An acidic protein surface is a hard place to bind: its carboxylates are well hydrated, and a binder has to repay any water it displaces. The target here, a 2Fe-2S ferredoxin from Alphaproteobacteria, is rich in such groups, and the binder is a nanobody. All structures and binding effects described here come from computation, not from experiment.

Target sequence: MPSVIFVKRDGSEVTIEADAGLSVMEIGRDNGIGLEGTCGGSLSCATCHVVVDEAWVEKTGAPSADEEDMLDLAFGLEDTSRLGCQIKMTDDLDGLKLRLPDDD

Starting nanobody: QVKLQQSGGGLVQPGGSLRLSCAASESILHRPLLGWYRQAPGNQRELVATISVRLRIRYADSVKGRFTISRDNAKNTVYLQMNNLEPGDTAVYYCNLARLDRYGELVEYWGQGTQVTVSS

Structure prediction before any mutation:
């Protein structure tokens, strides 16, 4: 079962084991780390905004044009920002590290 | 609240150039999306160009190759350089600052509008 590491806004790390096929948004939302998903992954919000650790950027791939359009509205946007609903866990992503962006 | 003060605009001949400026009352460093829209009489307001904090730029098809959007975060200002102007570019131009709040709701701020007239 692959694991994902969330760095919370206070700097603490939480490691969550989750089935492959779940999105980062679903994992974070369902495990109380402060990640939301108000639009349920329909790319009509940015509440699942995460910052991907630089070591993992290539493995998580590039955002689609629709994801980039929504990210353009996100507060705390950084070079490796993604929407967590668009990243699906796979066995190749075991140990994926992400952090929550700065709050507004 | 953020206030957007526009400047530039005016009357030009076809083929001419104008530069529009829009100064924000506070830092735009963390403001993710800045843009320009325009509205001609009898028409809906339409997108002209947007630029993100990561310098991702979009243009309306009608202005590609003629207009250039840019941002200067140190001066809290967004610009629209308009070249090779056509009578069809005649409109009131509005700058826009957009973001989502922490609840996912769109928050927008608009400038006061600047008339651009391209006379034959």
């Amino acid at each position: 079962m692959p694991s994902v590491i969330f760095v919370k806004r206070d700097g603490s790390e939480v490691t969550i084991e989750a089935d492959a096929g779940l999105s980062v948004m679903e994992i974070g939302r369902d495990n109380g780390i402060g990640l939301e998903g108000t639009c349920g992954g329909s790319l009509s919000c940015a509440t699942c905004h995460v910052v991907v650790d630089e070591a993992w950027v290539e493995k998580t791939g590039a955002p689609s044009a629709d994801e980039e359009d929504m990210l353009d509205l996100a507060f705390g946007l950084e070079d490796t920002s993604r929407l967590g609903c668009q990243i699906k866990m796979t066995d190749d992503l075991d140990g994926l590290k992400l952090r929550l962006p700065d709050d507004d | 609240q953020v206030k957007l003060q526009q400047s530039g605009g005016g009357l030009v001949q076809p083929g001419g150039s104008l530069r529009l400026s829009c100064a924000a009352s506070e830092s735009i460093l963390h403001r993710p999306l800045l843009g320009w829209y325009r509205q001609a009489p009898g028409n809906q307001r339409e997108l002209v160009a947007t630029i993100s904090v990561r310098l991702r730029i979009r243009y309306a098809d009608s202005v590609k190759g003629r207009f250039t959007i840019s941002r200067d975060n140190a001066k809290n200002t967004v610009y629209l350089q308009m070249n090779n102007l056509e009578p069809g570019d005649t409109a009131v131009y509005y700058c826009n600052l957009a973001r989502l709040d922490r609840y996912g709701e769109l928050v927008e701020y608009w400038g006061q509008g600047t008339q651009v007239t391209v006379s034959s």

Numbering runs sequentially along each chain rather than by an antibody scheme. Substitutions are always in the nanobody, and each candidate is compared with the parent, the best design up to that point. The first parent cannot be placed on the target with confidence.

Arg56 to Glu with Arg58 to Lys, both in CDR2, comes out behind in the prediction. Neither design has a reliable pose, so contacts cannot explain the result, though an added carboxylate is plausibly unwelcome on an acidic target.

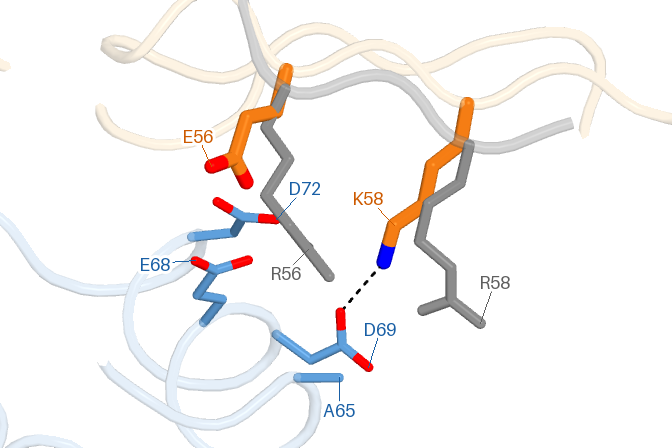
Arg56 to Glu and Arg58 to Lys, with old side chains gray, new ones orange, and target Ala65, Glu68, Asp69 and Asp72 blue. The close-ups each come from a single predicted structure, whose polar contacts are dashed; some don't hold up in repeat predictions, and the text doesn't count them.

Arg56 to Asn with Tyr103 to Leu, in CDR3, is predicted to bind worse. The binding mode remains uncertain, and the effects of the two substitutions cannot be separated.

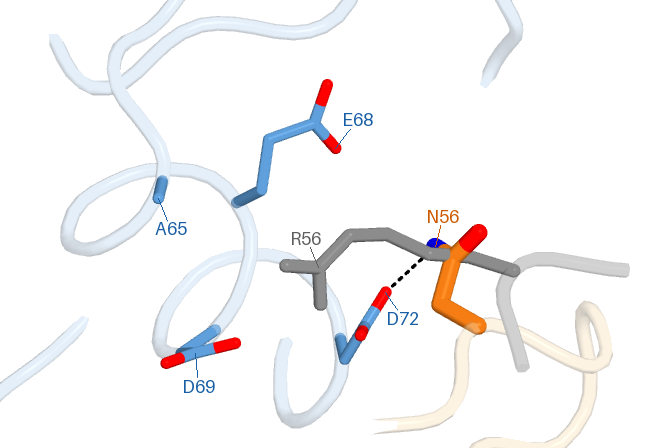
Arg56 to Asn beside target Ala65, Glu68, Asp69 and Asp72.

Arg58 to Lys by itself comes out ahead in the prediction. The model now settles on a pose, with Lys58 in a salt bridge to target Asp69. Both side chains are positive, so charge alone does not explain the gain. This candidate becomes the parent.

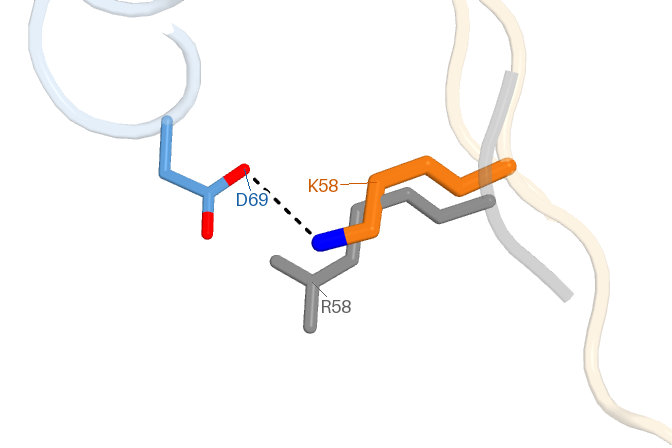
Arg58 to Lys beside target Asp69.

Gly104 to Asn, in CDR3, leaves predicted binding about level. The glycine only grazes target Ser44 and Cys45, whereas the asparagine hydrogen-bonds to the backbone of Ser44 and Ala46 and rests against Cys45 and Thr47. Losses in CDR1 may offset this: binder His30, Arg31 and Leu33 part from target Phe75, Asp104 and Asp72, respectively.

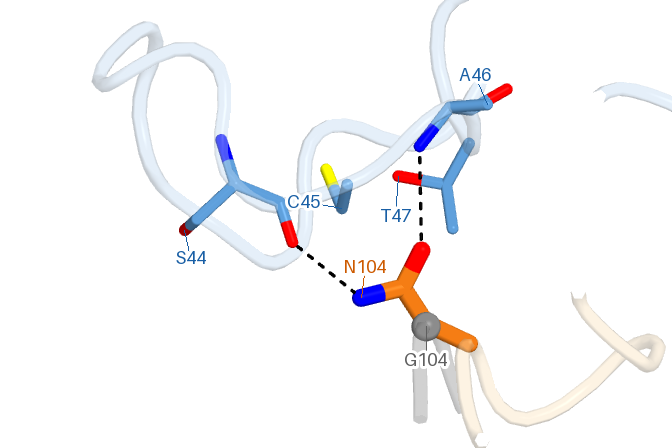
Gly104 to Asn with target Ser44, Cys45, Ala46 and Thr47.

With Ser52 to Thr and Gly104 to Asn together, the candidate falls behind in the prediction. Thr52, in CDR2, lies against target Asp72 as the serine does, and Asn104 again finds the target backbone. Binder Pro32 gains contacts, but Arg31 loses its salt bridge and Leu100 leaves target Cys45. Since Asn104 alone is neutral, the threonine's extra methyl group is the likelier burden.

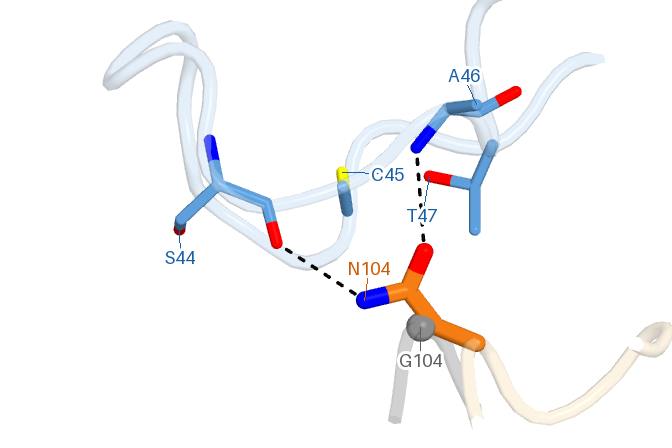
Gly104 to Asn in the paired candidate, with target residues Ser44 to Thr47.

Arg99 to Met, in CDR3, makes no real difference to the prediction. Either side chain only brushes target Leu73, so the charge here seems to contribute little.

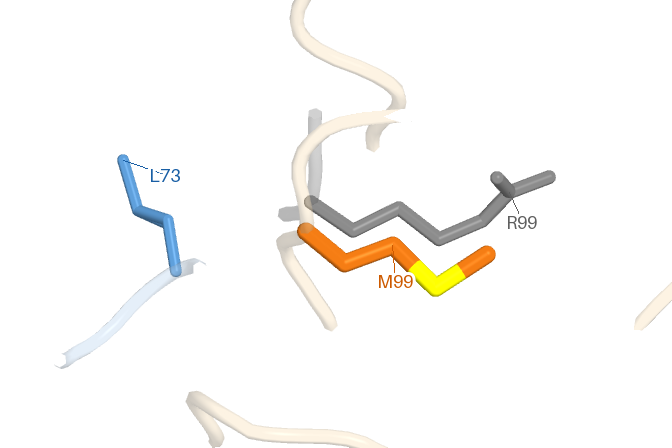
Arg99 to Met near target Leu73.

Leu100 to Phe with Gly104 to Leu is predicted to bind worse. In the parent, Leu100 nestles against target Cys45, Ala46 and Leu73 and shares a backbone hydrogen bond with Leu73. The candidate has no dependable pose. Added bulk may crowd this spot, but either substitution could be responsible.

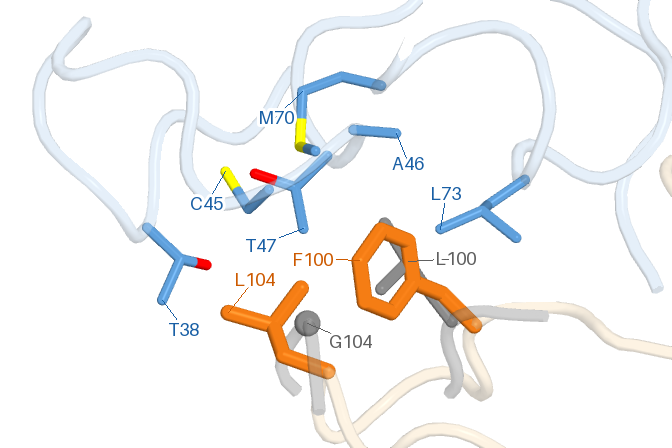
Leu100 to Phe and Gly104 to Leu among target Cys45, Ala46, Thr47, Met70 and Leu73.

Pro32 to Glu, in CDR1, with Arg54 to His, in CDR2, comes out behind in the prediction. The parent's Pro32 touches target Leu73 and Ala74, while Arg54 pairs with Glu68 and lies along Leu77, Glu78 and Asp79. The candidate cannot be placed reliably, perhaps because it both adds an acid and removes a cation.

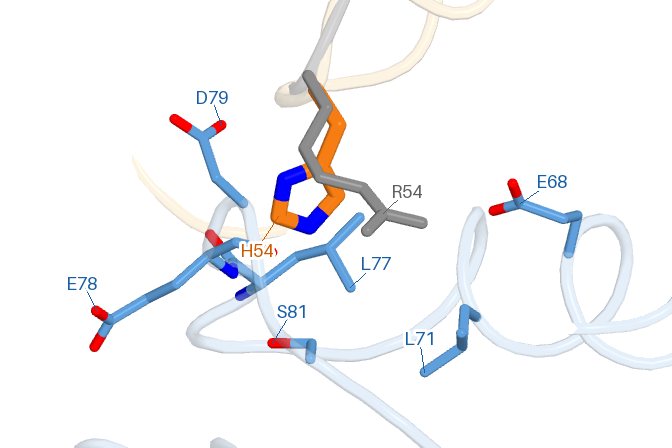
Arg54 to His, overlaid on the parent's pose, with target Glu68, Leu77, Glu78 and Asp79.

Pro32 to Tyr with Gly104 to Asn is predicted to bind far better. Tyr32 gives up the proline's contacts and makes no steady ones of its own. Asn104 meets target Cys45 and Thr47 and hydrogen-bonds to the Ala46 backbone. Elsewhere, binder Arg54 gains a hydrogen bond to the backbone of target Ser81, while His30 leaves target Phe75 and Leu100 leaves Cys45. Asn104 alone is neutral, so the gain appears to need Tyr32, possibly through a change in loop shape that the contacts do not reveal. Both substitutions pass into the new parent.

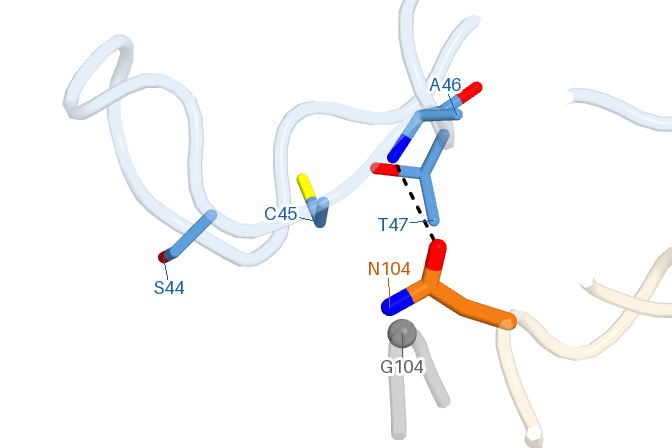
Gly104 to Asn next to target Ser44, Cys45, Ala46 and Thr47.

Arg99 to Met with Arg102 to Leu, both in CDR3, comes out ahead in the prediction. Met99 packs against target Phe75, which the arginine only skims. Leu102 keeps contact with Phe75 and target Asp103 but forfeits the salt bridge to the latter. Nonpolar cover for the aromatic ring may be worth more than that ion pair, although this candidate does not divide the credit. It becomes the parent.

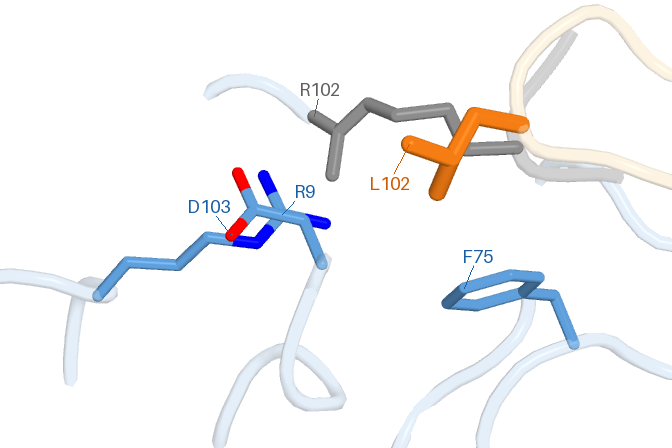
Arg102 to Leu with target Arg9, Phe75 and Asp103.

Arg56 to Asp with Leu102 to Ala falls far behind in the prediction. Arg56 lies against target Glu68 and forms salt bridges with Asp69 and Asp72, whereas Asp56 puts a negative charge close to Asp72. Ala102 still touches target Phe75 but no longer Asp103. Binder Lys58 picks up Asp72, and Arg54 loses its pairing with Glu68. Repulsion probably matters, though the smaller residue at 102 may share the cost.

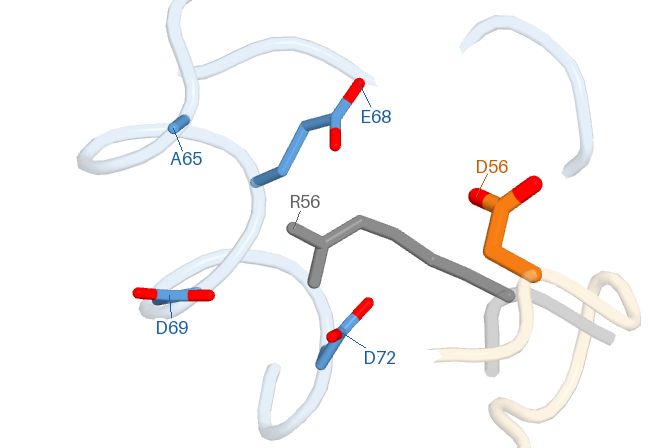
Arg56 to Asp facing target Ala65, Glu68, Asp69 and Asp72.

Arg54 to Tyr alone is predicted to bind far worse. The ring still lies along target Leu77, Glu78 and Asp79, but the salt bridge to Glu68 is gone, as are the hydrogen bonds to the backbone of Glu78, Asp79 and Ser81. Packing apparently cannot replace a guanidinium group, which offers charge and hydrogen-bond donors together.

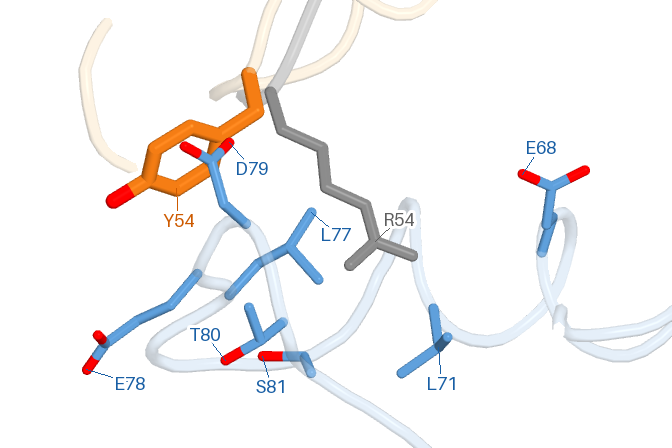
Arg54 to Tyr among target Glu68, Leu77, Glu78, Asp79 and Ser81.

The reversal Lys58 to Arg is about even with the parent in the prediction. Either residue forms the salt bridge with target Asp69, so lysine's earlier advantage seems to depend on the rest of the design. Lys58 stays.

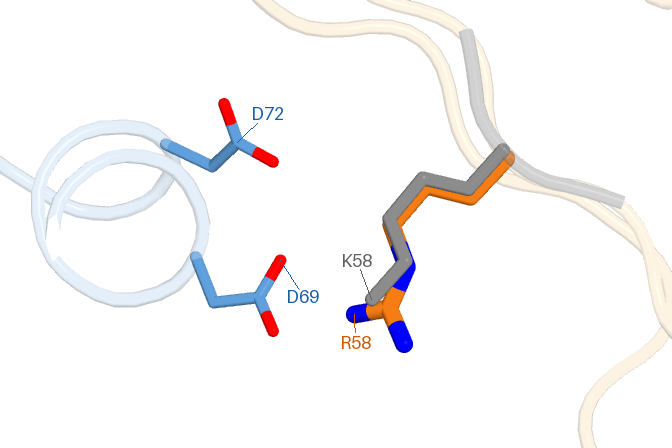
Lys58 to Arg near target Asp69 and Asp72.

Arg56 to Asn, this time alone, comes out behind in the prediction. The asparagine keeps the contact with target Glu68 and hydrogen-bonds to Asp72, but the salt bridges to Asp69 and Asp72 disappear. A short, neutral amide seems a poor stand-in for a cation among these acids.

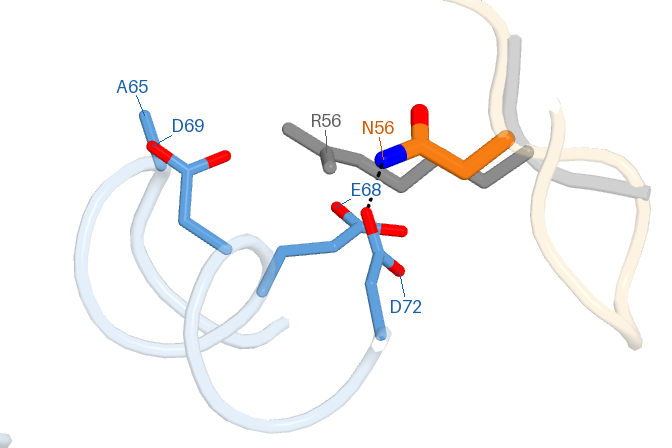
Arg56 to Asn with target Ala65, Glu68, Asp69 and Asp72.

Ser52 to Ile with Ala98 to Pro, at the start of CDR3, is predicted to bind far worse. In the parent, Ser52 sits against target Asp72 and Ala98 scarcely reaches Leu73. The candidate has no trustworthy pose. Isoleucine may crowd the aspartate, or proline may distort the loop.

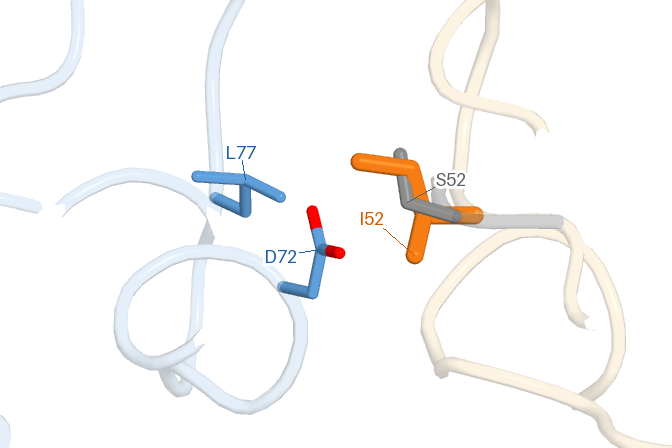
Ser52 to Ile, overlaid on the parent's pose, with target Asp72 and Leu77.

Leu102 to Arg with Asn104 to Gly, restoring the starting residues, comes out behind in the prediction. Arg102 regains the salt bridge to target Asp103 and still touches Phe75. Gly104, however, loses target Cys45 and the hydrogen bond to Ala46, and barely reaches Thr47. This supports keeping Leu102 and Asn104 without showing which matters more.

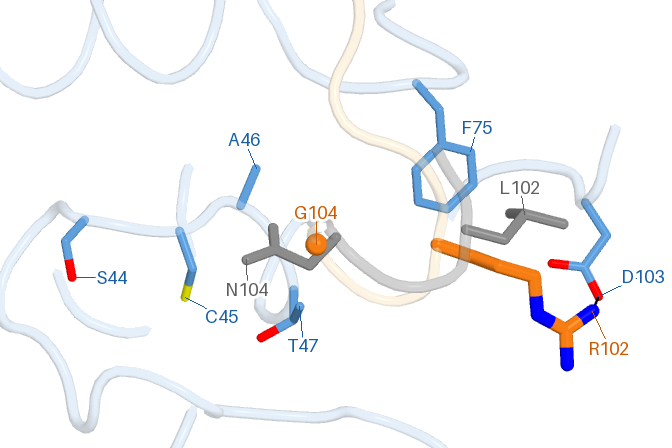
Leu102 to Arg and Asn104 to Gly, with target Ser44 to Thr47, Phe75 and Asp103.

For Ser52 to Asn with Arg54 to Pro, predicted binding is far worse. Asn52 hydrogen-bonds to the backbone of target Asp72 and touches Leu77, but Pro54 keeps only a faint contact with Asp79 in place of the arginine's network. Binder Lys58 gains target Asp72, while Arg56 loses Asp69 and Asn104 loses its hydrogen bond to Ala46. Given the result with Tyr54, losing the arginine could account for much of this.

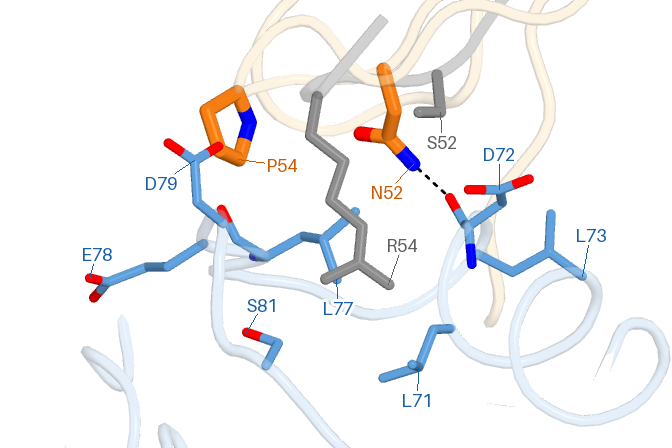
Ser52 to Asn and Arg54 to Pro, with target Asp72, Leu77, Glu78, Asp79 and Ser81.

Met99 to Gln leaves the prediction essentially unchanged. Glutamine rests on target Phe75 as methionine does, suggesting that this position tolerates a polar side chain of similar length. Met99 is retained.

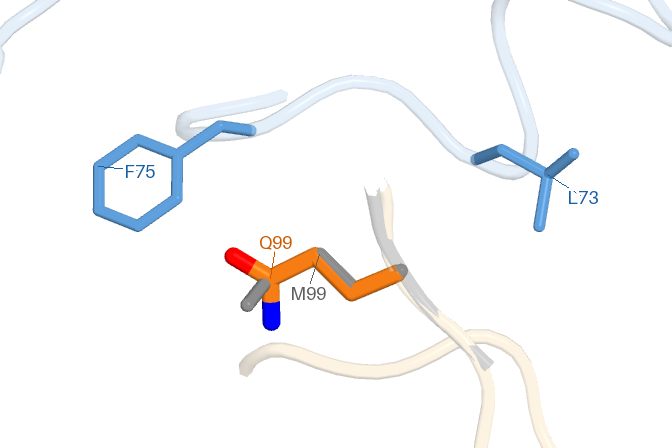
Met99 to Gln with target Leu73 and Phe75.

The best design overall carries Pro32 to Tyr, Arg58 to Lys, Arg99 to Met, Arg102 to Leu and Gly104 to Asn. It is predicted to bind far better than the starting nanobody, and its interface is modelled with confidence.

Final nanobody: QVKLQQSGGGLVQPGGSLRLSCAASESILHRYLLGWYRQAPGNQRELVATISVRLRIKYADSVKGRFTISRDNAKNTVYLQMNNLEPGDTAVYYCNLAMLDLYNELVEYWGQGTQVTVSS

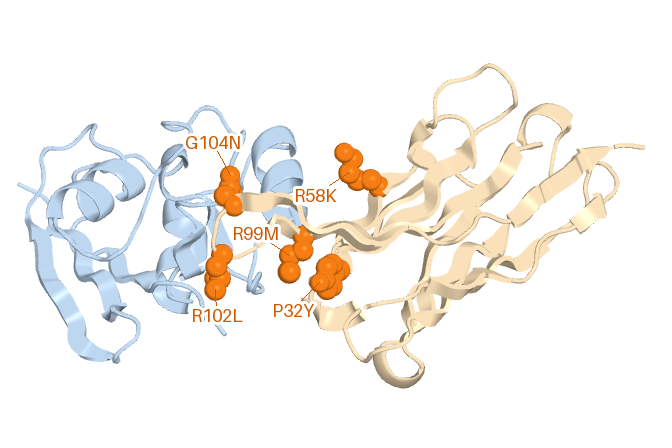
The final complex, with the target pale blue, the binder pale orange, and side chains that differ from the start as orange spheres.

Against this target, the predictions favor positive CDR2 side chains facing the acidic helix. Binder Arg54 pairs with target Glu68 and hydrogen-bonds to the neighboring backbone, Arg56 bridges Asp69 and Asp72, and Lys or Arg at 58 meets Asp69. Serine, small enough to sit against target Asp72, is the safest choice at 52.

Next to these charges, the predictions favor moderate-sized, uncharged side chains: binder Leu33 and Leu100 on target Leu73, Val53 on Leu77, and Leu102 with Met or Gln at 99 on Phe75. Asn104, which hydrogen-bonds to the target's cysteine-bearing loop, is favored in company with Tyr32. The clearest things to avoid are replacing Arg54 and neutralizing or reversing the charge at 56. More tentatively, since they appear only in paired substitutions, the predictions argue against larger residues at 52, Phe100 with Leu104, proline at 98 and an acid at 32.